The target is a PRC-barrel domain protein.

Target sequence: MSETGPPPTVFHMLERNIGRRIVAILDPAYGFEGTLVAVTRDPAGIWLSDADAIILRSTIAQPIPQVVSKEQRSEIFINLNSVQRIEVLHKGR

Starting binder sequence: NEEEEEELEELLKEVLRLGDKKMYKFIRAIIKEGEMSVEQAIKFLKDFLRTYKKYIKIKRKRRQ

Structure prediction before any mutation:
């Protein structure tokens, strides 16, 4: 293990969640929500369908970032090196 | 080499068969823009298809 890429356990976790909605945050103001349809290791990333771009905004009056817009996308690939965090949207089990 | 080129074409046909034309074009664009060698593209497509097939099974159960 000589590189700084994502650890193997991250890929296994993602692969177990194929078909679920996930949220990938690239920076505090921007991310995507979509259905996880594939995971690749080289390039290291996730493949989303039915994805929406999510814009987050905070103000002095509301410092917690809130979704202020969504723009529908079709399919997107997100390099994991560009992702700050991923949330898997679970519904029960 | 020629065996790898044939394998690449078969994998691309599988993407088209399982997905749709939009996903196929997207995959080809990624390979082109990444300047992948034939060997790199084969490895990439195998990895992609391994997980995408799982998704297709789930999608067919939910929609069909």
């Amino acid at each position: 293990m000589s590189e700084t890429g994502p650890p193997p356990t991250v890929f296994h976790m993602l692969e177990r969640n194929i078909g679920r909605r996930i949220v990938a945050i690239l920076d505090p103001a921007y991310g995507f929500e979509g259905t996880l349809v594939a995971v690749t290791r080289d390039p290291a990333g996730i493949w989303l369908s039915d994805a929406d771009a999510i814009i987050l905004r905070s103000t002095i009056a509301q410092p917690i970032p809130q979704v202020v817009s969504k723009e529908q996308r079709s399919e997107i690939f997100i390099n994991l090196n560009s992702v700050q965090r991923i949330e898997v949207l679970h519904k029960g089990r | 080499n020629e065996e790898e080129e044939e394998e690449l074409e078969e994998l691309l046909k599988e993407v088209l068969r399982l997905g749709d034309k939009k996903m196929y074009k997207f995959i080809r664009a990624i390979i082109k823009e990444g300047e992948m060698s034939v060997e790199q593209a084969i490895k990439f497509l195998k990895d992609f298809l391994r997980t995408y097939k799982k998704y297709i099974k789930i999608k067919r159960k939910r929609r069909q």

All structures and binding effects described here are predicted by computer, not measured in experiments.

## Design 1

What happens when the binder's Lys22 is changed to Gly and Arg50 to Lys? The predicted effect is strongly negative, and the starting design stays. There, Lys22 in helix 2 hydrogen-bonds to the target's Ser74, while Arg50 in helix 3 forms a salt bridge with the target's Glu15. The variant cannot be placed reliably on the target, so its contacts are unknown. Glycine tends to loosen helices and lysine offers fewer hydrogen bonds than arginine, but either mutation could be responsible.

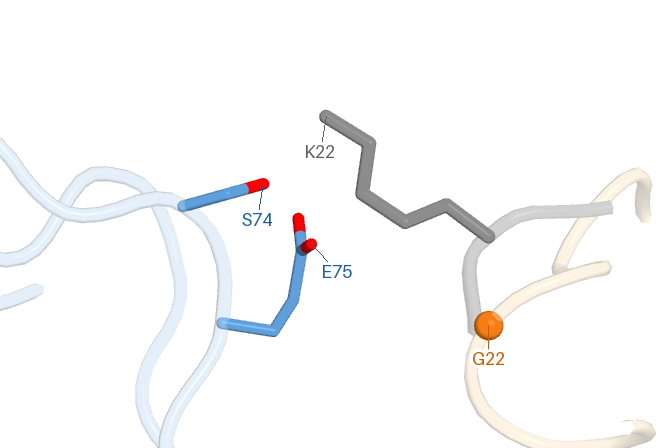
Lys22 to Gly, laid onto the earlier pose near Ser74 and Glu75, with the old side chain gray, the new one orange and target residues blue. Each close-up shows one of several predicted models, with close polar atoms joined by dashes; only those that persist from model to model count as bonds in the text.

## Design 2

How does the binder fare with Phe48 to Ile and Thr51 to Ile, both in helix 3? The pair has a large negative predicted effect. Phe48 originally lies against the target's Ala38, Thr40 and Trp47, and Thr51 touches Glu15 and Ala38 while hydrogen-bonding to the backbone of Val39. Isoleucine supplies neither a flat ring nor a hydroxyl. Either loss might matter, but no dependable arrangement emerges to inspect.

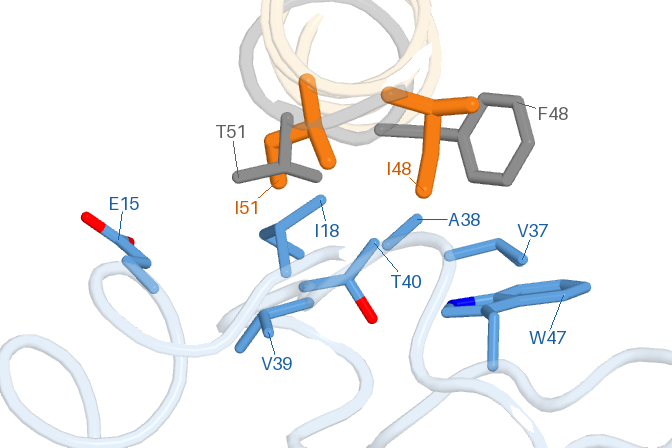
Phe48 to Ile and Thr51 to Ile, laid onto the earlier pose near the target's Ala38, Val39, Thr40 and Trp47.

## Design 3

What about Lys22 to Asp together with Thr51 to Leu? Here the predicted effect is sharply negative, and the binder's position is again uncertain. Aspartate replaces the lysine that reached the target's Ser74 with a negative charge near Glu75. Leucine cannot make threonine's hydrogen bond to the target's Val39 backbone. Both are plausible costs, and this design cannot separate them.

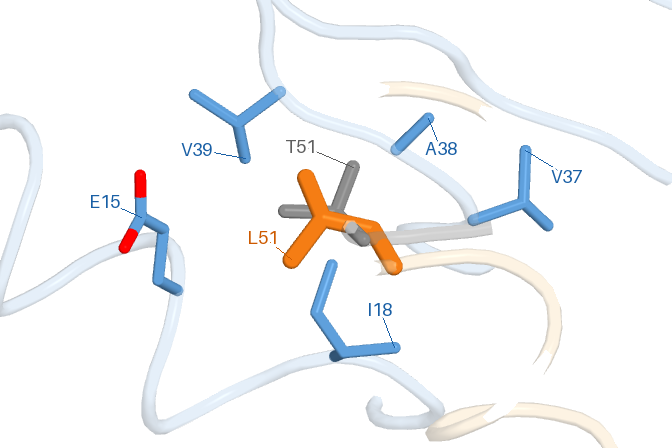
Thr51 to Leu, laid onto the earlier pose near the target's Glu15, Ala38 and Val39.

## Design 4

What does Phe44 to Tyr do by itself? Its predicted effect is strongly negative. Phe44, in helix 3, rests against the target's Thr40, Pro43 and Trp47. Tyrosine stays beside Thr40 and Pro43 but meets Trp47 through a hydrogen bond. Elsewhere, the binder's Lys22 loses Ser74, Phe26 loses Phe77, and Phe48 loses Thr40. The added hydroxyl probably fits poorly in this largely nonpolar spot, even when it finds a partner.

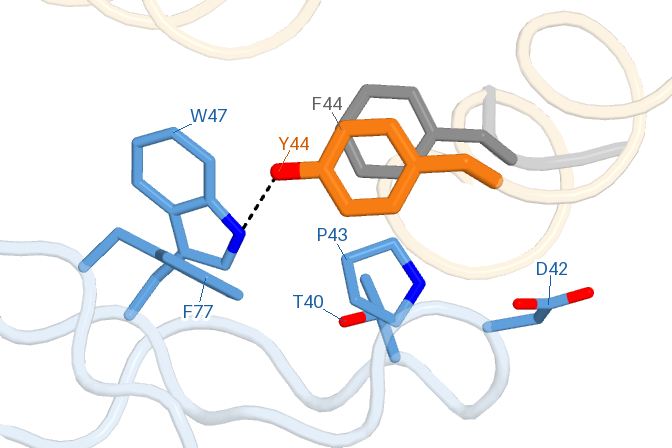
Phe44 to Tyr beside the target's Thr40, Pro43 and Trp47.

## Design 5

And if Lys22 to Pro accompanies Phe44 to Tyr? The predicted effect is again heavily negative, this time without a trustworthy placement of the binder. Proline cannot reach the target's Ser74 as lysine does, and it can disrupt a helix. Since the tyrosine is already costly alone, proline's share is unclear.

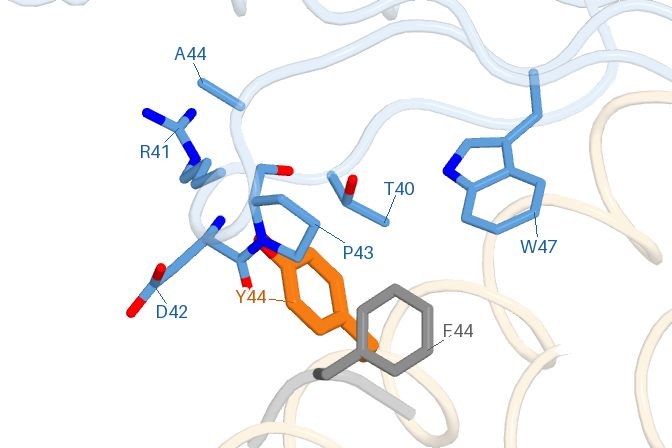
Phe44 to Tyr, laid onto the earlier pose near the target's Thr40, Pro43 and Trp47.

## Design 6

What follows from Arg50 to Gln and Lys54 to Met in helix 3? A large negative effect is predicted. Arg50 paired with the target's Glu15, despite lying near the like-charged Arg41, whereas glutamine makes no lasting contact. Met54 only grazes Glu15 and Ile18, as the lysine did. The binder shifts, separating its Lys22 from Ser74 and its Phe48 from Thr40. Losing the salt bridge is a likely cause, though neither mutation is tested alone.

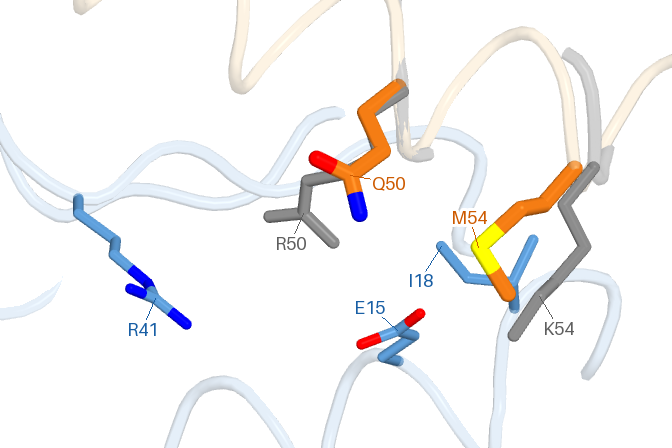
Arg50 to Gln and Lys54 to Met near the target's Glu15, Ile18 and Arg41.

## Design 7

How do Phe26 to Gln and Ile56 to Leu affect the binder? The predicted effect is positive, and this becomes the best design so far, with both mutations carried forward. Phe26, in helix 2, lay against the target's Trp47, Glu75, Ile76 and Phe77. Glutamine keeps the Trp47 contact and hydrogen-bonds to the backbone of Glu75. The binder's Ile30 gains Phe77, although Phe48 loses Thr40 and Asp20 comes near the like-charged Glu75.

Position 56, in helix 3, has no stable target contact with either residue. An amide pairing with the target's strand backbone may explain the gain, but a contribution from the leucine cannot be excluded.

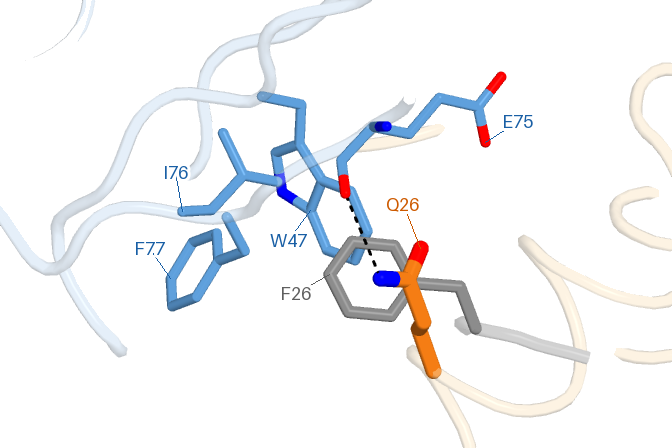
Phe26 to Gln beside the target's Trp47, Glu75, Ile76 and Phe77.

## Design 8

What comes of Met23 to Phe in helix 2? This mutation has a positive predicted effect and is kept, giving a new best design so far. Methionine only brushed the target's Glu75, while the phenyl ring settles against Val37, Trp47, Leu48 and Glu75. The binder's Gln26 also gains a hydrogen bond to the Phe77 backbone, and Tyr52 reaches Ala38. The ring appears to cover a mostly hydrophobic patch that methionine left unused.

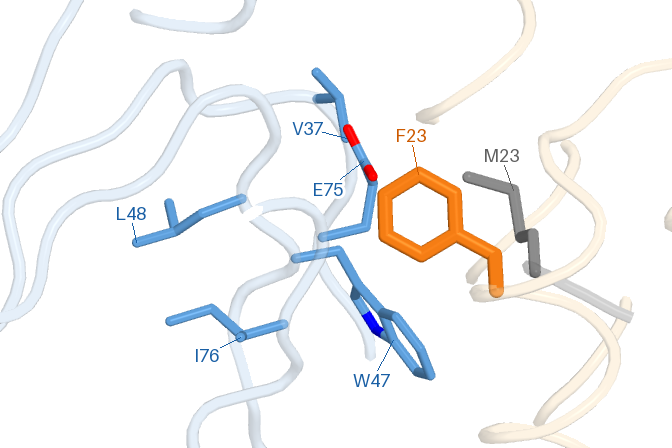
Met23 to Phe beside the target's Val37, Trp47, Leu48 and Glu75.

## Design 9

What if that same position goes from Phe23 to Ala? The predicted effect is negative, so phenylalanine stays. Alanine loses the target's Val37 and Leu48 and scarcely reaches Trp47 and Glu75. The contacts that arrived with the ring, from the binder's Gln26 to Phe77 and from Tyr52 to Ala38, also disappear. This supports the idea that the patch needs a bulky hydrophobic side chain.

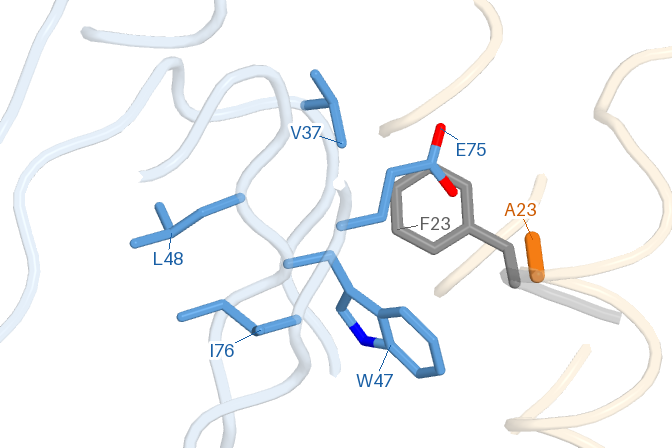
Phe23 to Ala near the target's Val37, Trp47, Leu48 and Glu75.

## Design 10

How does Phe44 to Tyr behave in the best design so far? Once more the predicted effect is strongly negative. Tyrosine keeps the target's Thr40 and Pro43, adds Asp42, and trades nonpolar contact with Trp47 for a hydrogen bond. The binder's Gln26 loses its bond to Phe77, and Tyr52 leaves Ala38. The same penalty in a different background suggests that the site itself disfavors the hydroxyl.

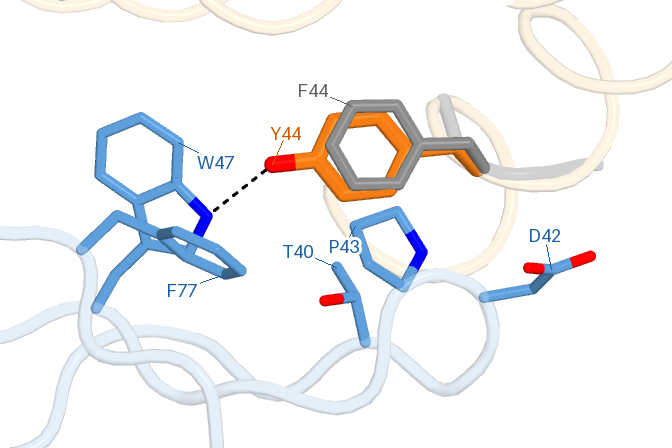
Phe44 to Tyr beside the target's Thr40, Asp42, Pro43 and Trp47.

## Design 11

What do Lys22 to Ala and Glu35 to Ala do together? Their predicted effect is neutral, and neither is carried forward. Alanine at 22 gives up the hydrogen bond to the target's Ser74 but still touches Glu75. Position 35, in a binder loop, makes no consistent contact before or after. The Ser74 bond therefore looks dispensable.

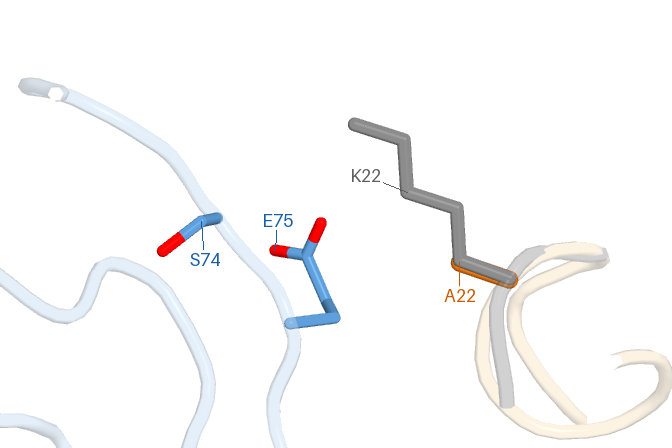
Lys22 to Ala near the target's Ser74 and Glu75.

## Design 12

How does Lys22 to Ala combine with Phe44 to Tyr? The combination has a large negative predicted effect. Ala22 loses the target's Ser74 and Glu75, and Tyr44 keeps Thr40 and Pro43 but loses Trp47. The binder's Gln26, Ile30 and Tyr52 also part from Phe77, Pro43 and Ala38, respectively. Tyrosine is the likelier cause, since it carries a similar penalty alone.

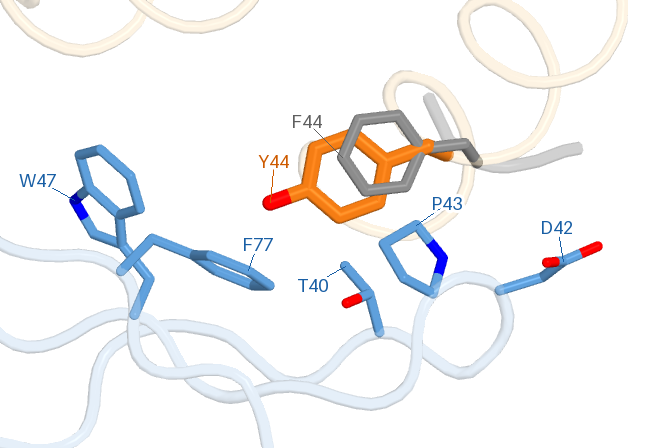
Phe44 to Tyr near the target's Thr40, Asp42, Pro43 and Trp47.

## Design 13

Does Asn1 to Ser make a difference? The predicted effect is negligible, and the best design so far stands. Neither small polar residue makes a lasting target contact from the binder's N-terminus, so there is little to gain or lose.

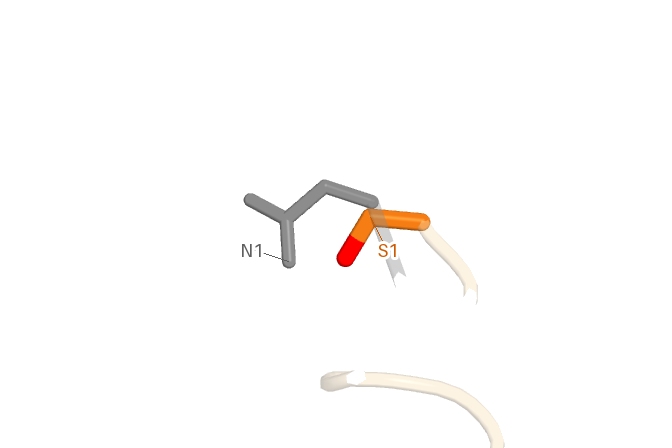
Asn1 to Ser, with no target residue close enough to be drawn.

## Design 14

What does Lys22 to Ala do alone? Its predicted effect is neutral, so lysine stays. The hydrogen bond to the target's Ser74 vanishes and the contact with Glu75 becomes faint. This suggests that the earlier losses with glycine, aspartate or proline here came from those particular residues or their companion mutations, rather than from the missing lysine.

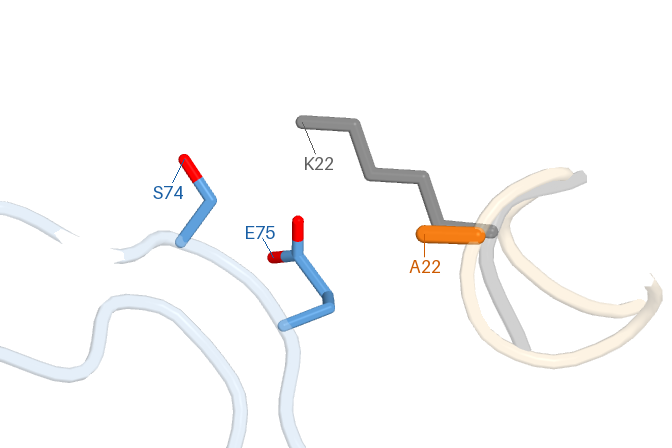
Lys22 to Ala beside the target's Ser74 and Glu75.

## Design 15

What happens with Phe44 to Leu? The predicted effect is essentially neutral, and the mutation is not kept. Leucine holds on to the target's Thr40 and Pro43 but loses Trp47, while the binder's Met36 leaves Pro43 and Tyr52 leaves Ala38. An aromatic ring thus seems optional here. Tyrosine's penalty more likely reflects its polarity or extra length than any lost packing with Trp47.

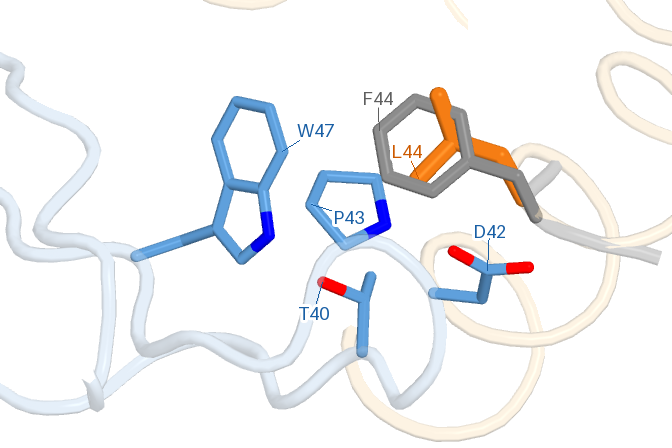
Phe44 to Leu near the target's Thr40, Pro43 and Trp47.

## Design 16

What is the effect of Lys54 to Gln? The predicted effect is neutral, and lysine is retained. In the best design so far, Lys54 forms a salt bridge with the target's Glu15. Glutamine lies against Ile18 instead, and the binder's Met36 loses Pro43. The new contact may offset the lost bridge, or the binder's Arg50 may be partner enough for Glu15.

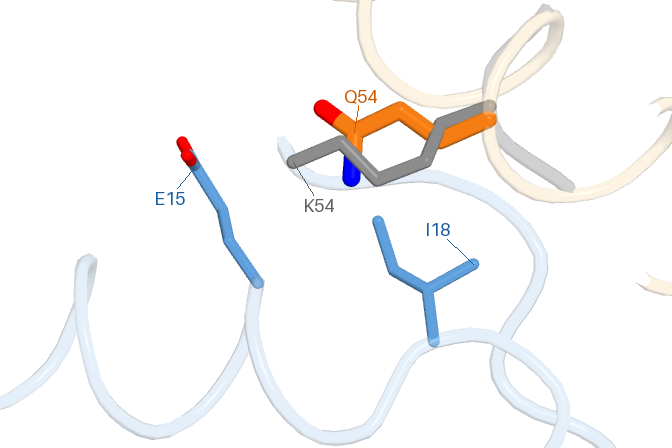
Lys54 to Gln near the target's Glu15 and Ile18.

## What this target favors

The best design overall is design 8, which carries Met23 to Phe, Phe26 to Gln and Ile56 to Leu. Its predicted effect relative to the start is strongly positive, and its interface is modelled with confidence.

Final binder sequence: NEEEEEELEELLKEVLRLGDKKFYKQIRAIIKEGEMSVEQAIKFLKDFLRTYKKYLKIKRKRRQ

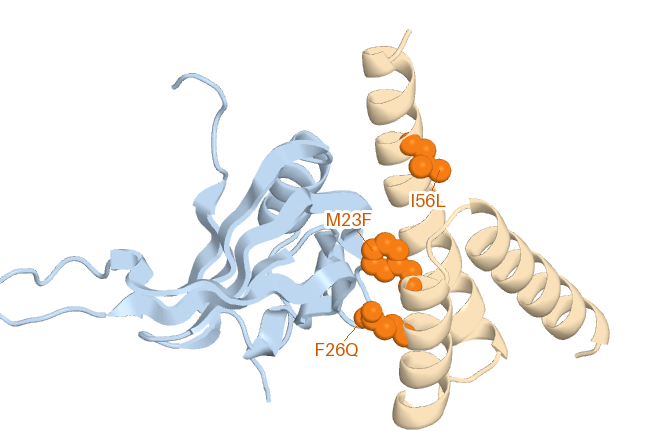
The final complex, with the target pale blue, the binder pale orange and side chains that differ from the start shown as orange spheres.

The predictions favor hydrophobic cover around the target's Trp47, supplied by the binder's Phe23, Ile27, Ile30, Phe44 and Phe48. The clearest preferences are for a large hydrophobic ring at 23, reaching the target's Val37 and Leu48, and a nonpolar residue at 44, either Phe or Leu. The binder's Tyr52, Tyr55 and Ile58 extend this cover toward the target's Val37 and Ile18, though they are never varied.

The favored design also hydrogen-bonds to the target's backbone, with Gln26 reaching Glu75 and Phe77, Asp47 reaching Arg41, and Thr51 reaching Val39. Arg50 supplies a positive charge for the target's Glu15. Evidence for positions 26, 48, 50 and 51 comes only from paired mutations, so it is less certain. The binder's Lys22 and Lys54 appear individually replaceable, by Ala and Gln respectively.

The predictions argue most firmly against tyrosine at 44, and also against shrinking 23 to alanine. More tentatively, they discourage replacing Phe48, Arg50 or Thr51, and placing glycine, aspartate or proline at 22.